# Design review of a minibinder against a bacterial glucuronosyltransferase

Target, a bacterial glucuronosyltransferase: MRKRLLAVASGGGHWEQLAIISQSFDKFDVLYATTLPGLPEKSGLAPSVLVTDANRDRPLQMLLCAKDIAGVILKFRPNIIISTGAAPGFIALLFGKMLGAKVIWVDSVANSEQLSLSGKLASRFADRVLTQWQHLAGQSKSQYMGGVL

Starting binder: MTKKEMIELMEYELKKAGKYNDASKKEILEFVKDVSGWTNKERYIAFKMKVYFTDKQRQEALEVVRYLILLLFGEVTDKEKLERLKEKKAKN

All structures and outcomes below were predicted computationally, and none was measured in a laboratory.

## Round 1: Ala61Ser and Val64Ile

Both changes lay in binder helix 4, where Ala61 rested against target Met145 and Gly146, and Val64 against Met145. Predicted binding was essentially unchanged, so the starting design remained the parent sequence. Ser61 hydrogen-bonded to the target backbone at Met145 and Gly147, and Ile64 kept the methionine contact. The new bonds may only have repaid the cost of taking a hydroxyl out of water.

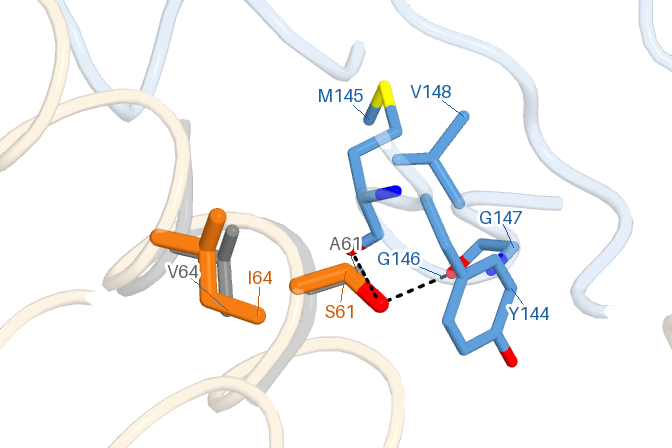
Ala61Ser and Val64Ile beside target Tyr144 to Val148, with old side chains in gray, new ones in orange and target residues in blue. Only one of the repeated predictions is pictured each time, with dashes for its possible hydrogen bonds; the discussion ignores those that don't recur across predictions.

## Round 2: Glu75Asp

Glu75, in a binder loop, only grazed target Lys3. Shortening it to aspartate was computed to be neutral, and the change was not kept. Asp75 made no lasting target contact, which suggested that this peripheral position contributed little.

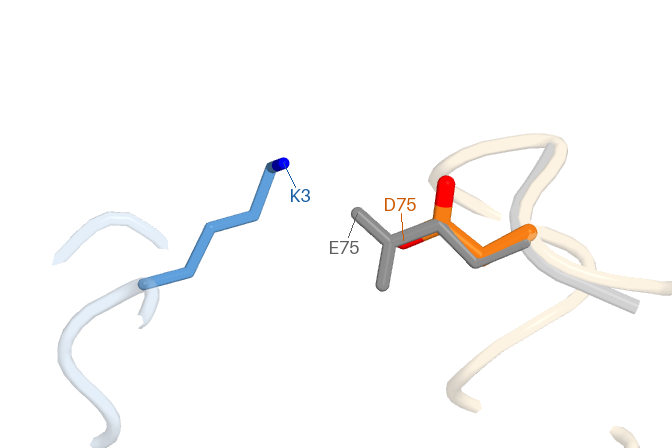
Glu75Asp near target Lys3.

## Round 3: Ala46Gln and Gln57Ile

Ala46 in binder helix 3 lightly touched target Val109 and Leu149, while Gln57 in helix 4 brushed target Gly147. The variant was predicted to bind more weakly and was dropped. Gln46 settled against target Leu149, Ile57 remained marginal, and binder Ile69 lost contact with target Ile82. A larger polar residue at position 46 may have suited its nonpolar neighbors poorly, but neither change was tested alone.

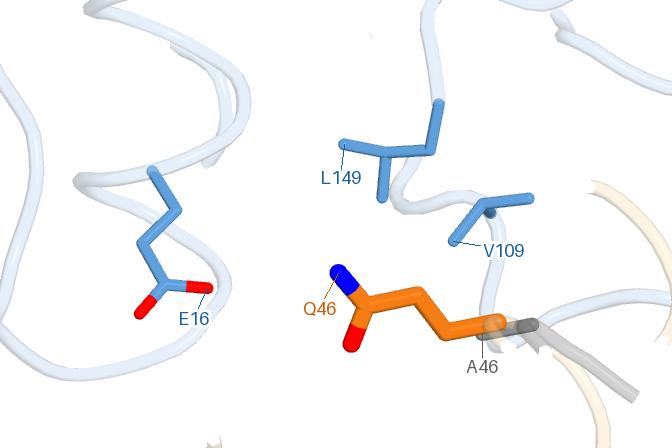
Ala46Gln with target Glu16, Val109 and Leu149.

## Round 4: Glu42Ile and Ala61Pro

Glu42 in binder helix 3 lay against target Ala110, and binder Ala61 against target Met145 and Gly146. Together, the changes were computed to be strongly unfavorable and were discarded. The binder could no longer be placed reliably on the target. Proline lacks the backbone hydrogen that a helix needs, so distortion of helix 4 was a plausible cause, although Glu42Ile could have contributed.

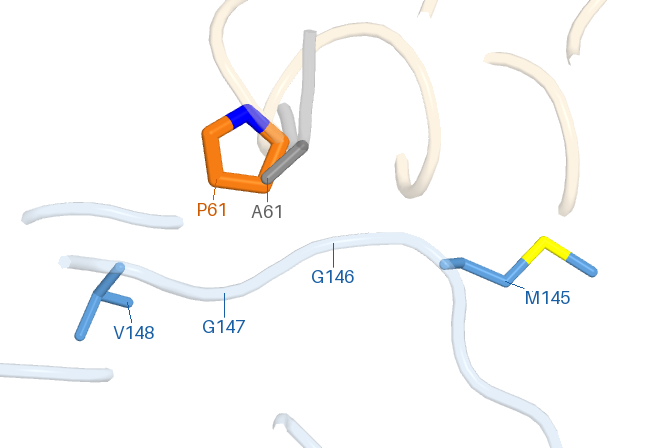
Ala61Pro beside target Met145 to Val148.

## Round 5: Lys41Arg and Arg58Glu

Lys41 in binder helix 3 barely reached target Glu113. Arg58 in helix 4 leaned on target Val148 and hydrogen-bonded to the backbone of neighboring Leu149. This variant was predicted to bind more weakly, leaving the parent sequence in place.

Arg41 formed a salt bridge with target Glu113, while Glu58 gave up the arginine's contacts and touched target Ile20. Losing the hold on the target's terminal residues probably outweighed the new charge pair.

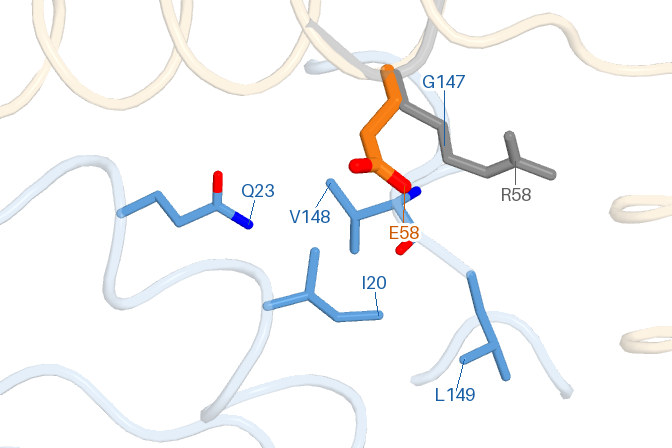
Arg58Glu with target Ile20, Val148 and Leu149.

## Round 6: Arg58Phe and Ile69Ala

In binder helix 4, Arg58 held target Val148 and Leu149, and Ile69 sat among target Phe25, Phe28, Ile80 and Ile82. Replacing both was computed to be highly unfavorable, and neither change was kept. No dependable model of the complex emerged. Alanine presumably left the hydrophobic patch unfilled, and phenylalanine could not supply arginine's side-chain hydrogen bond, but the effects could not be separated.

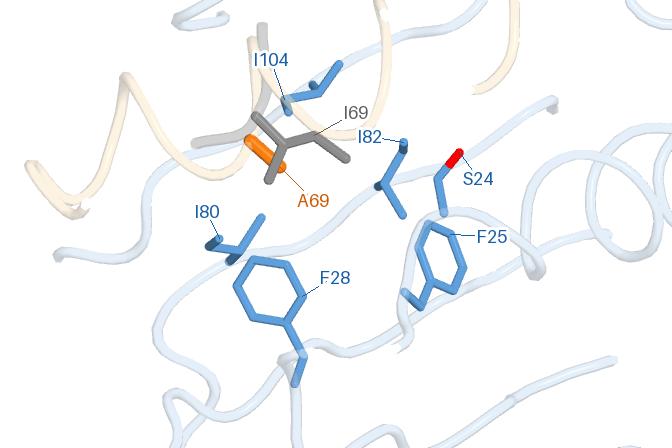
Ile69Ala among target Phe25, Phe28, Ile80 and Ile82.

## Round 7: Val35Phe

Val35, in the binder loop after helix 2, had no consistent contact with the target. With phenylalanine there, the design was predicted to bind more tightly and became the parent sequence.

Phe35 reached target Gly13, Glu16 and Leu149. Binder Asp34 also gained a salt bridge with target Lys42, and binder Met49 met target Leu149. The larger ring likely spanned a gap that valine could not, burying more surface and seating the loop.

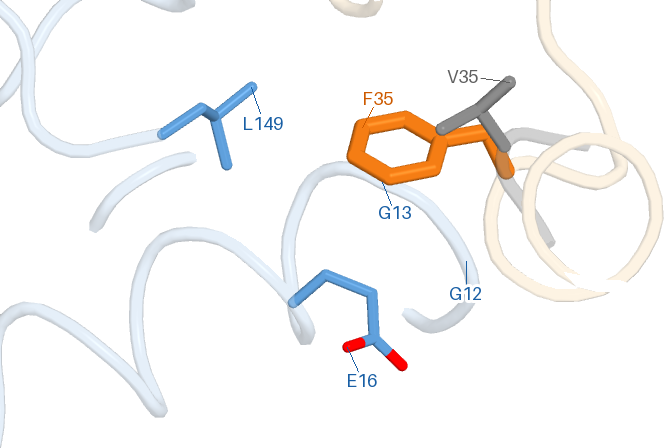
Val35Phe with target Gly13, Glu16 and Leu149.

## Round 8: Trp38Phe

In the same binder loop, Trp38 covered target Gly13, Gln17, Val109 and Ala110. The smaller aromatic was computed to be favorable and was carried forward with Phe35. Phe38 lay against target Gly13, His14 and Ala110, and a hydrogen bond appeared between the backbones of binder Ser36 and target Gly13. Reduced bulk may have let the loop sit closer while preserving its aromatic contact.

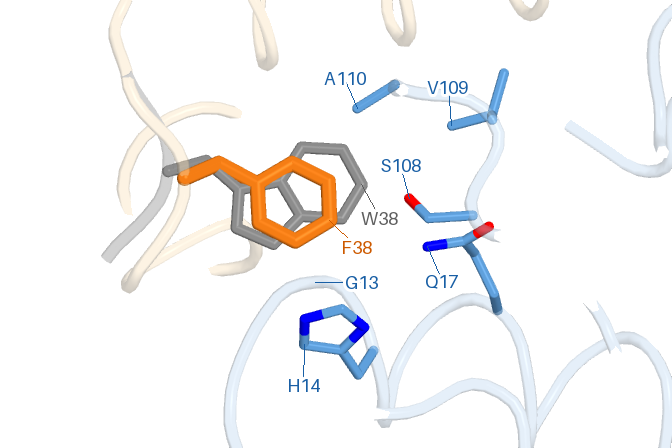
Trp38Phe with target Gly13, His14, Gln17, Val109 and Ala110.

## Round 9: Ala61Asp and Val65Asn

On successive turns of binder helix 4, Ala61 touched target Gly146, and Val65 touched target Ser24 and Met145. The more polar variant was predicted to bind much more weakly and was set aside.

Asp61 hydrogen-bonded to the backbone of target Gly147, but Asn65 only skimmed the surface, and binder Arg58 and Leu62 lost packing against target Val148 and Ile21, respectively. Burying polar groups while giving up valine's fit was the likely cost.

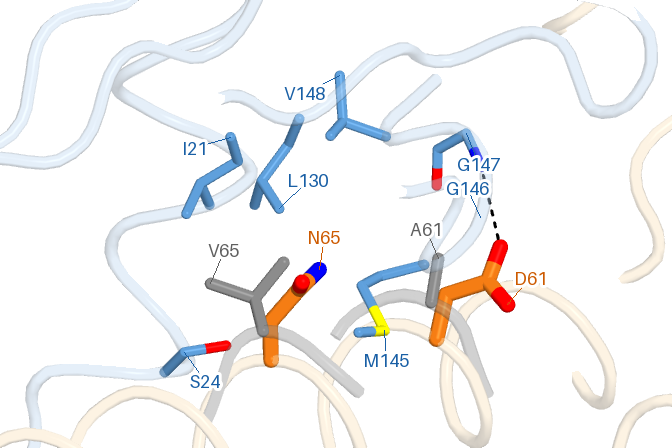
Val65Asn and Ala61Asp with target Ser24, Leu130 and Met145 to Val148.

## Round 10: Phe73Gln and Lys89Val

Phe73 in binder helix 4 contacted target Lys3, Phe28, Asn79, Ile80 and Lys102, whereas Lys89 in helix 5 had no stable target partner. The pair was computed to be favorable, and both changes entered the parent sequence.

Gln73 stayed against target Phe28, Asn79 and Ile80 and hydrogen-bonded to the Asn79 backbone. Val89 settled on target Tyr144, Met145 and Gly146, and binder Lys86 reached target Gln143. The gain could have come from an amide suiting a partly polar edge, from valine bringing helix 5 onto the target, or from both.

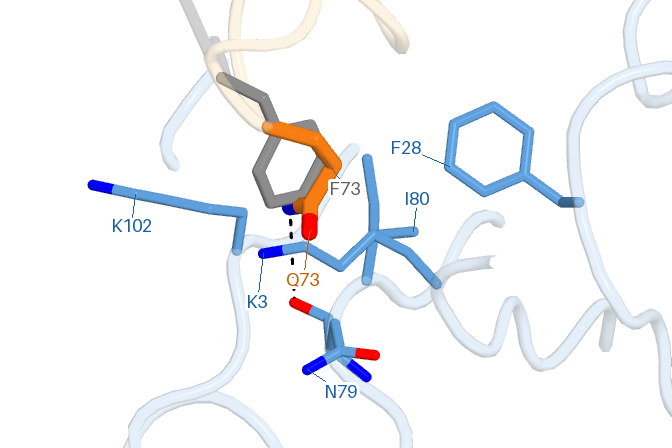
Phe73Gln with target Lys3, Phe28, Asn79, Ile80 and Lys102.

## Round 11: Asp34Asn and Leu72Lys

Asp34 in binder helix 2 paired with target Lys42 while lying against the like-charged target Glu16. Leu72 in helix 4 nestled among target Ile80, Lys102, Ile104 and Arg128. Predicted to bind more weakly, this variant was not retained.

Asn34 lost the salt bridge, and Lys72 lost leucine's packing and ended up near target Lys3. A positive charge probably suited this hydrophobic site with its basic rim poorly, though Asp34Asn may have shared in the loss.

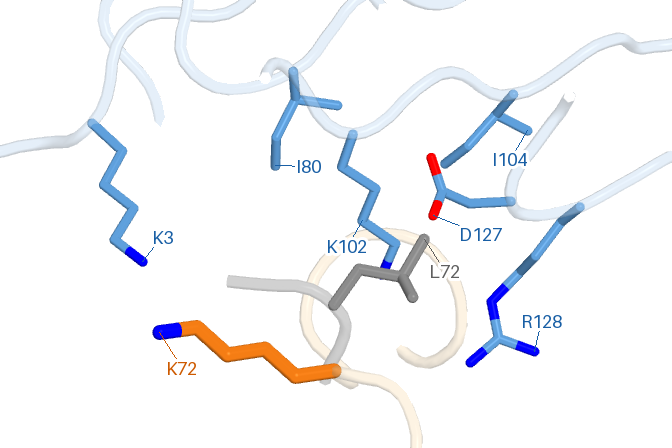
Leu72Lys with target Lys3, Ile80, Lys102, Ile104 and Arg128.

## Round 12: Ala61Thr

Binder Ala61 still rested on target Gly146. Threonine left predicted binding about where it was, so alanine stayed. Thr61 hydrogen-bonded to the target backbone at Met145 and Gly147, but binder Val64, Val65 and Val89 all lost contact with that methionine. The polar gains appeared to be offset by poorer packing nearby.

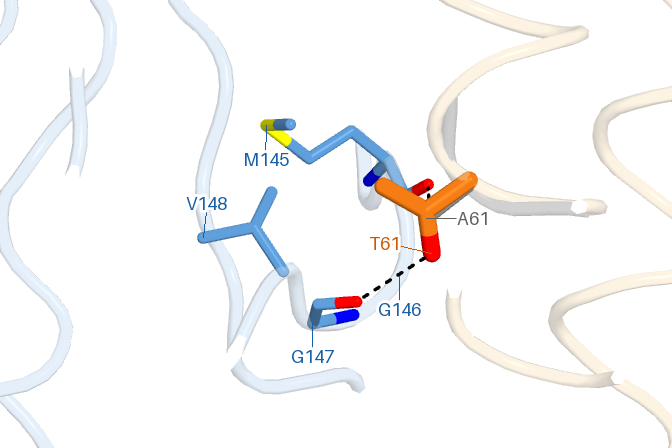
Ala61Thr beside target Met145 to Val148.

## Round 13: Ile69Leu

Binder Ile69 occupied the patch formed by target Phe25, Phe28 and Ile80. Its isomer was computed to be about equivalent and was not adopted. Leu69 kept those partners and added target Leu5, Ser24 and Ile104, while binder Lys41 lost its salt bridge. The patch seemed to accept either shape of a large aliphatic side chain.

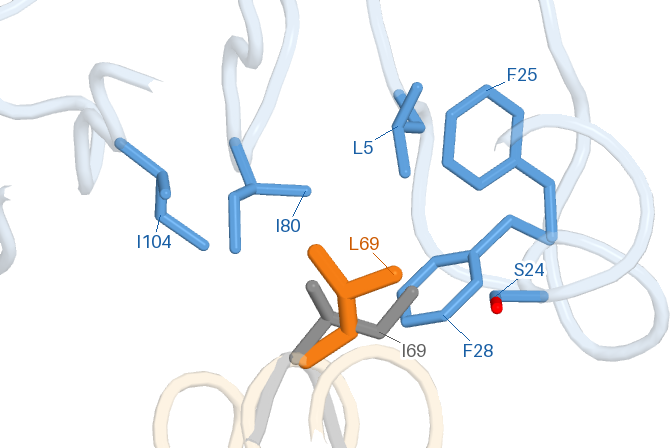
Ile69Leu among target Leu5, Phe25, Phe28, Ile80 and Ile104.

## Round 14: Val32Ile

Val32 in binder helix 2 made no persistent target contact. Enlarging it had no clear effect on predicted binding, and the parent sequence stood. Ile32 did not engage the target either, which probably explained the result.

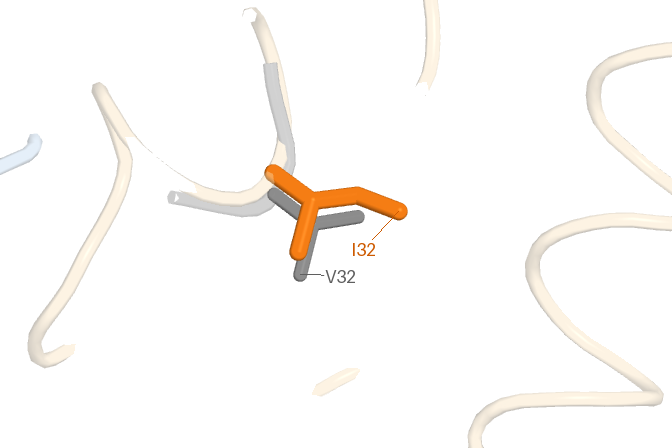
Val32Ile, with no target residue near enough to be shown.

## Round 15: Lys41Ile

In the parent sequence, binder Lys41 formed a salt bridge with target Glu113. The isoleucine variant was predicted to bind about as tightly and was not carried forward. Ile41 had no steady partner on the target, implying that the bridge was worth little, as is common for charge pairs exposed to water.

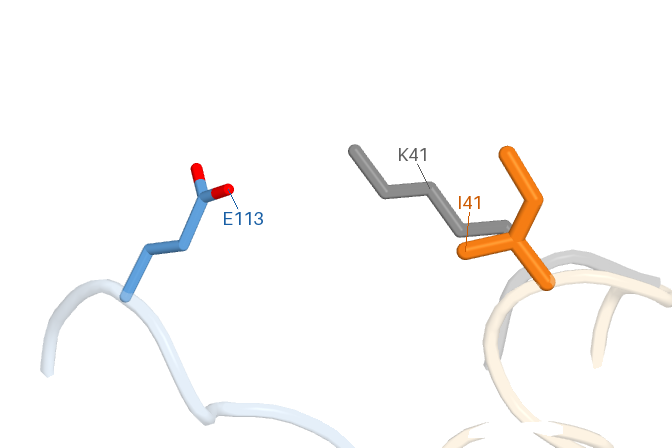
Lys41Ile near target Glu113.

## Round 16: Asp34Asn and Arg58Glu

Binder Asp34 was paired with target Lys42, and binder Arg58 hydrogen-bonded to the target backbone at Val148 and Leu149. This combination was computed to be markedly unfavorable and was rejected.

Asn34 replaced the salt bridge with a hydrogen bond. Glu58 kept a backbone bond to target Leu149 but not Val148, and binder Met49 parted from target Gln132 and Leu149. A negative charge may have been unwelcome near the target's chain end. Both changes had appeared in earlier variants with weaker predicted binding, but never alone, so their shares remained uncertain.

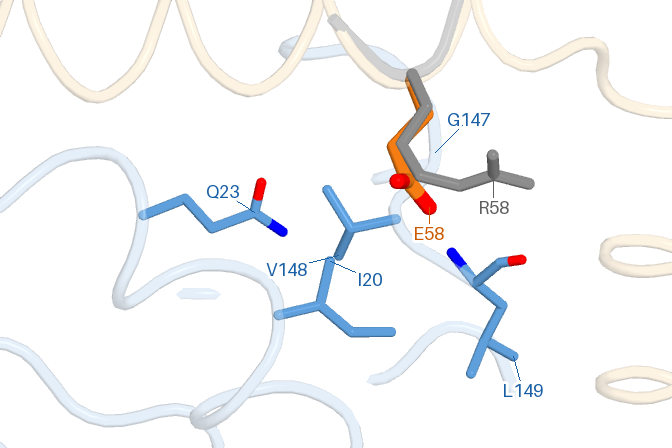
Arg58Glu with target Ile20, Gln23 and Gly147 to Leu149.

## Round 17: Leu70Val

Leu70 in binder helix 4 lay across target Lys27 and Phe28. With valine the design was predicted to bind more weakly, so leucine was retained. Val70 scarcely reached either residue, and binder Lys86 and Val89 lost contacts as well. Valine's shorter reach, and perhaps its lower preference for helices, offered a likely explanation.

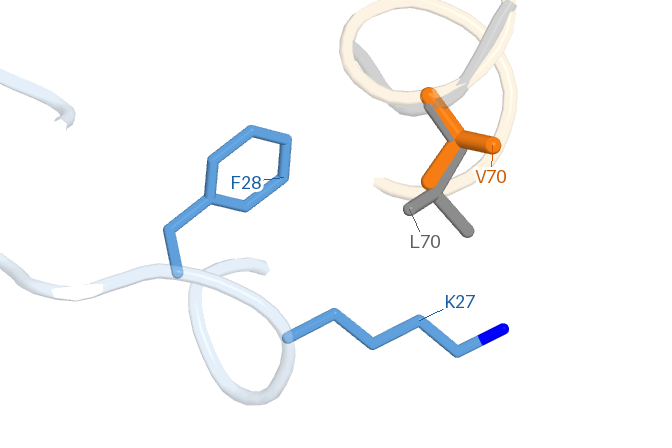
Leu70Val beside target Lys27 and Phe28.

## Round 18: Asp55Glu and Lys86Met

Asp55 in binder helix 4 had no regular target contact, and Lys86 in helix 5 touched target Gln143. The changes were computed to be neutral and were left out. Glu55 remained unengaged and Met86 kept the same partner, suggesting that this contact did not depend on charge.

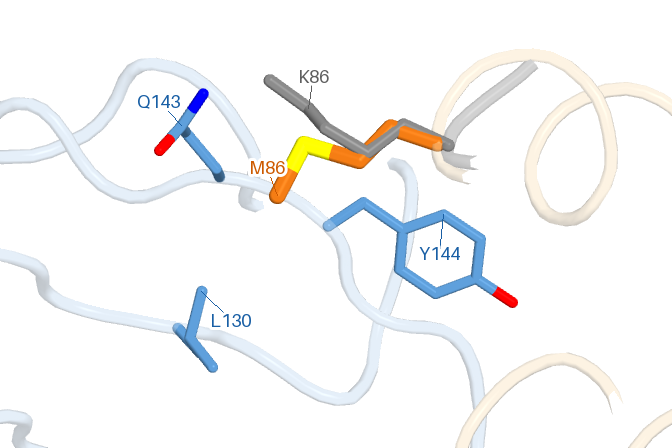
Lys86Met with target Leu130, Gln143 and Tyr144.

## The design with Val35Phe, Trp38Phe, Phe73Gln and Lys89Val

The best design was the parent sequence established in round 10, which was predicted to bind far more tightly than the start.

Final binder: MTKKEMIELMEYELKKAGKYNDASKKEILEFVKDFSGFTNKERYIAFKMKVYFTDKQRQEALEVVRYLILLLQGEVTDKEKLERLKEKVAKN

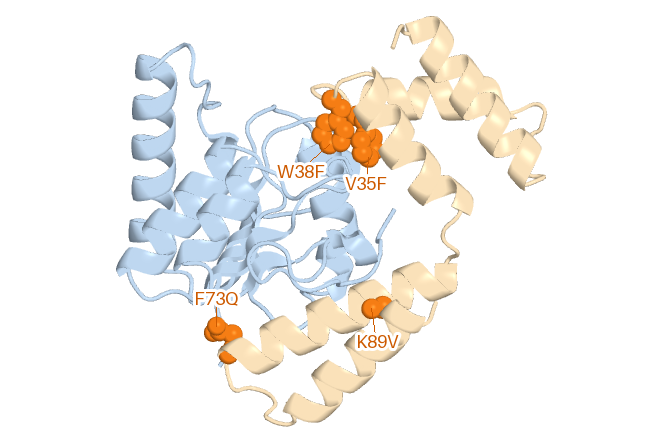
The whole final complex, with the target in pale blue, the binder in pale orange and side chains that differ from the start as orange spheres.

The predictions favored a largely nonpolar face on binder helix 4. It carried isoleucine or leucine at 69 against target Phe25, Phe28 and Ile80, leucine at 70 over target Lys27 and Phe28, and leucine at 72 beside target Ile104. Toward the target's terminal loop, they favored binder Arg58 for backbone hydrogen bonds, a small uncharged residue at 61 and valine at 65. Phenylalanines at binder positions 35 and 38 each improved predicted binding around target Gly13, while binder Gln73 and Val89 were supported only as a pair. Binder positions 32, 41, 55, 75 and 86 appeared tolerant.

The predictions argued against shortening binder Leu70. On the evidence of paired changes, they also disfavored glutamate or phenylalanine at 58, proline or aspartate at 61, asparagine at 65, alanine at 69 and lysine at 72, and gave reason for caution with Asp34Asn and Ala46Gln. Overall, they favored well-fitted nonpolar side chains, and an added hydrogen bond or salt bridge did not reliably improve predicted binding.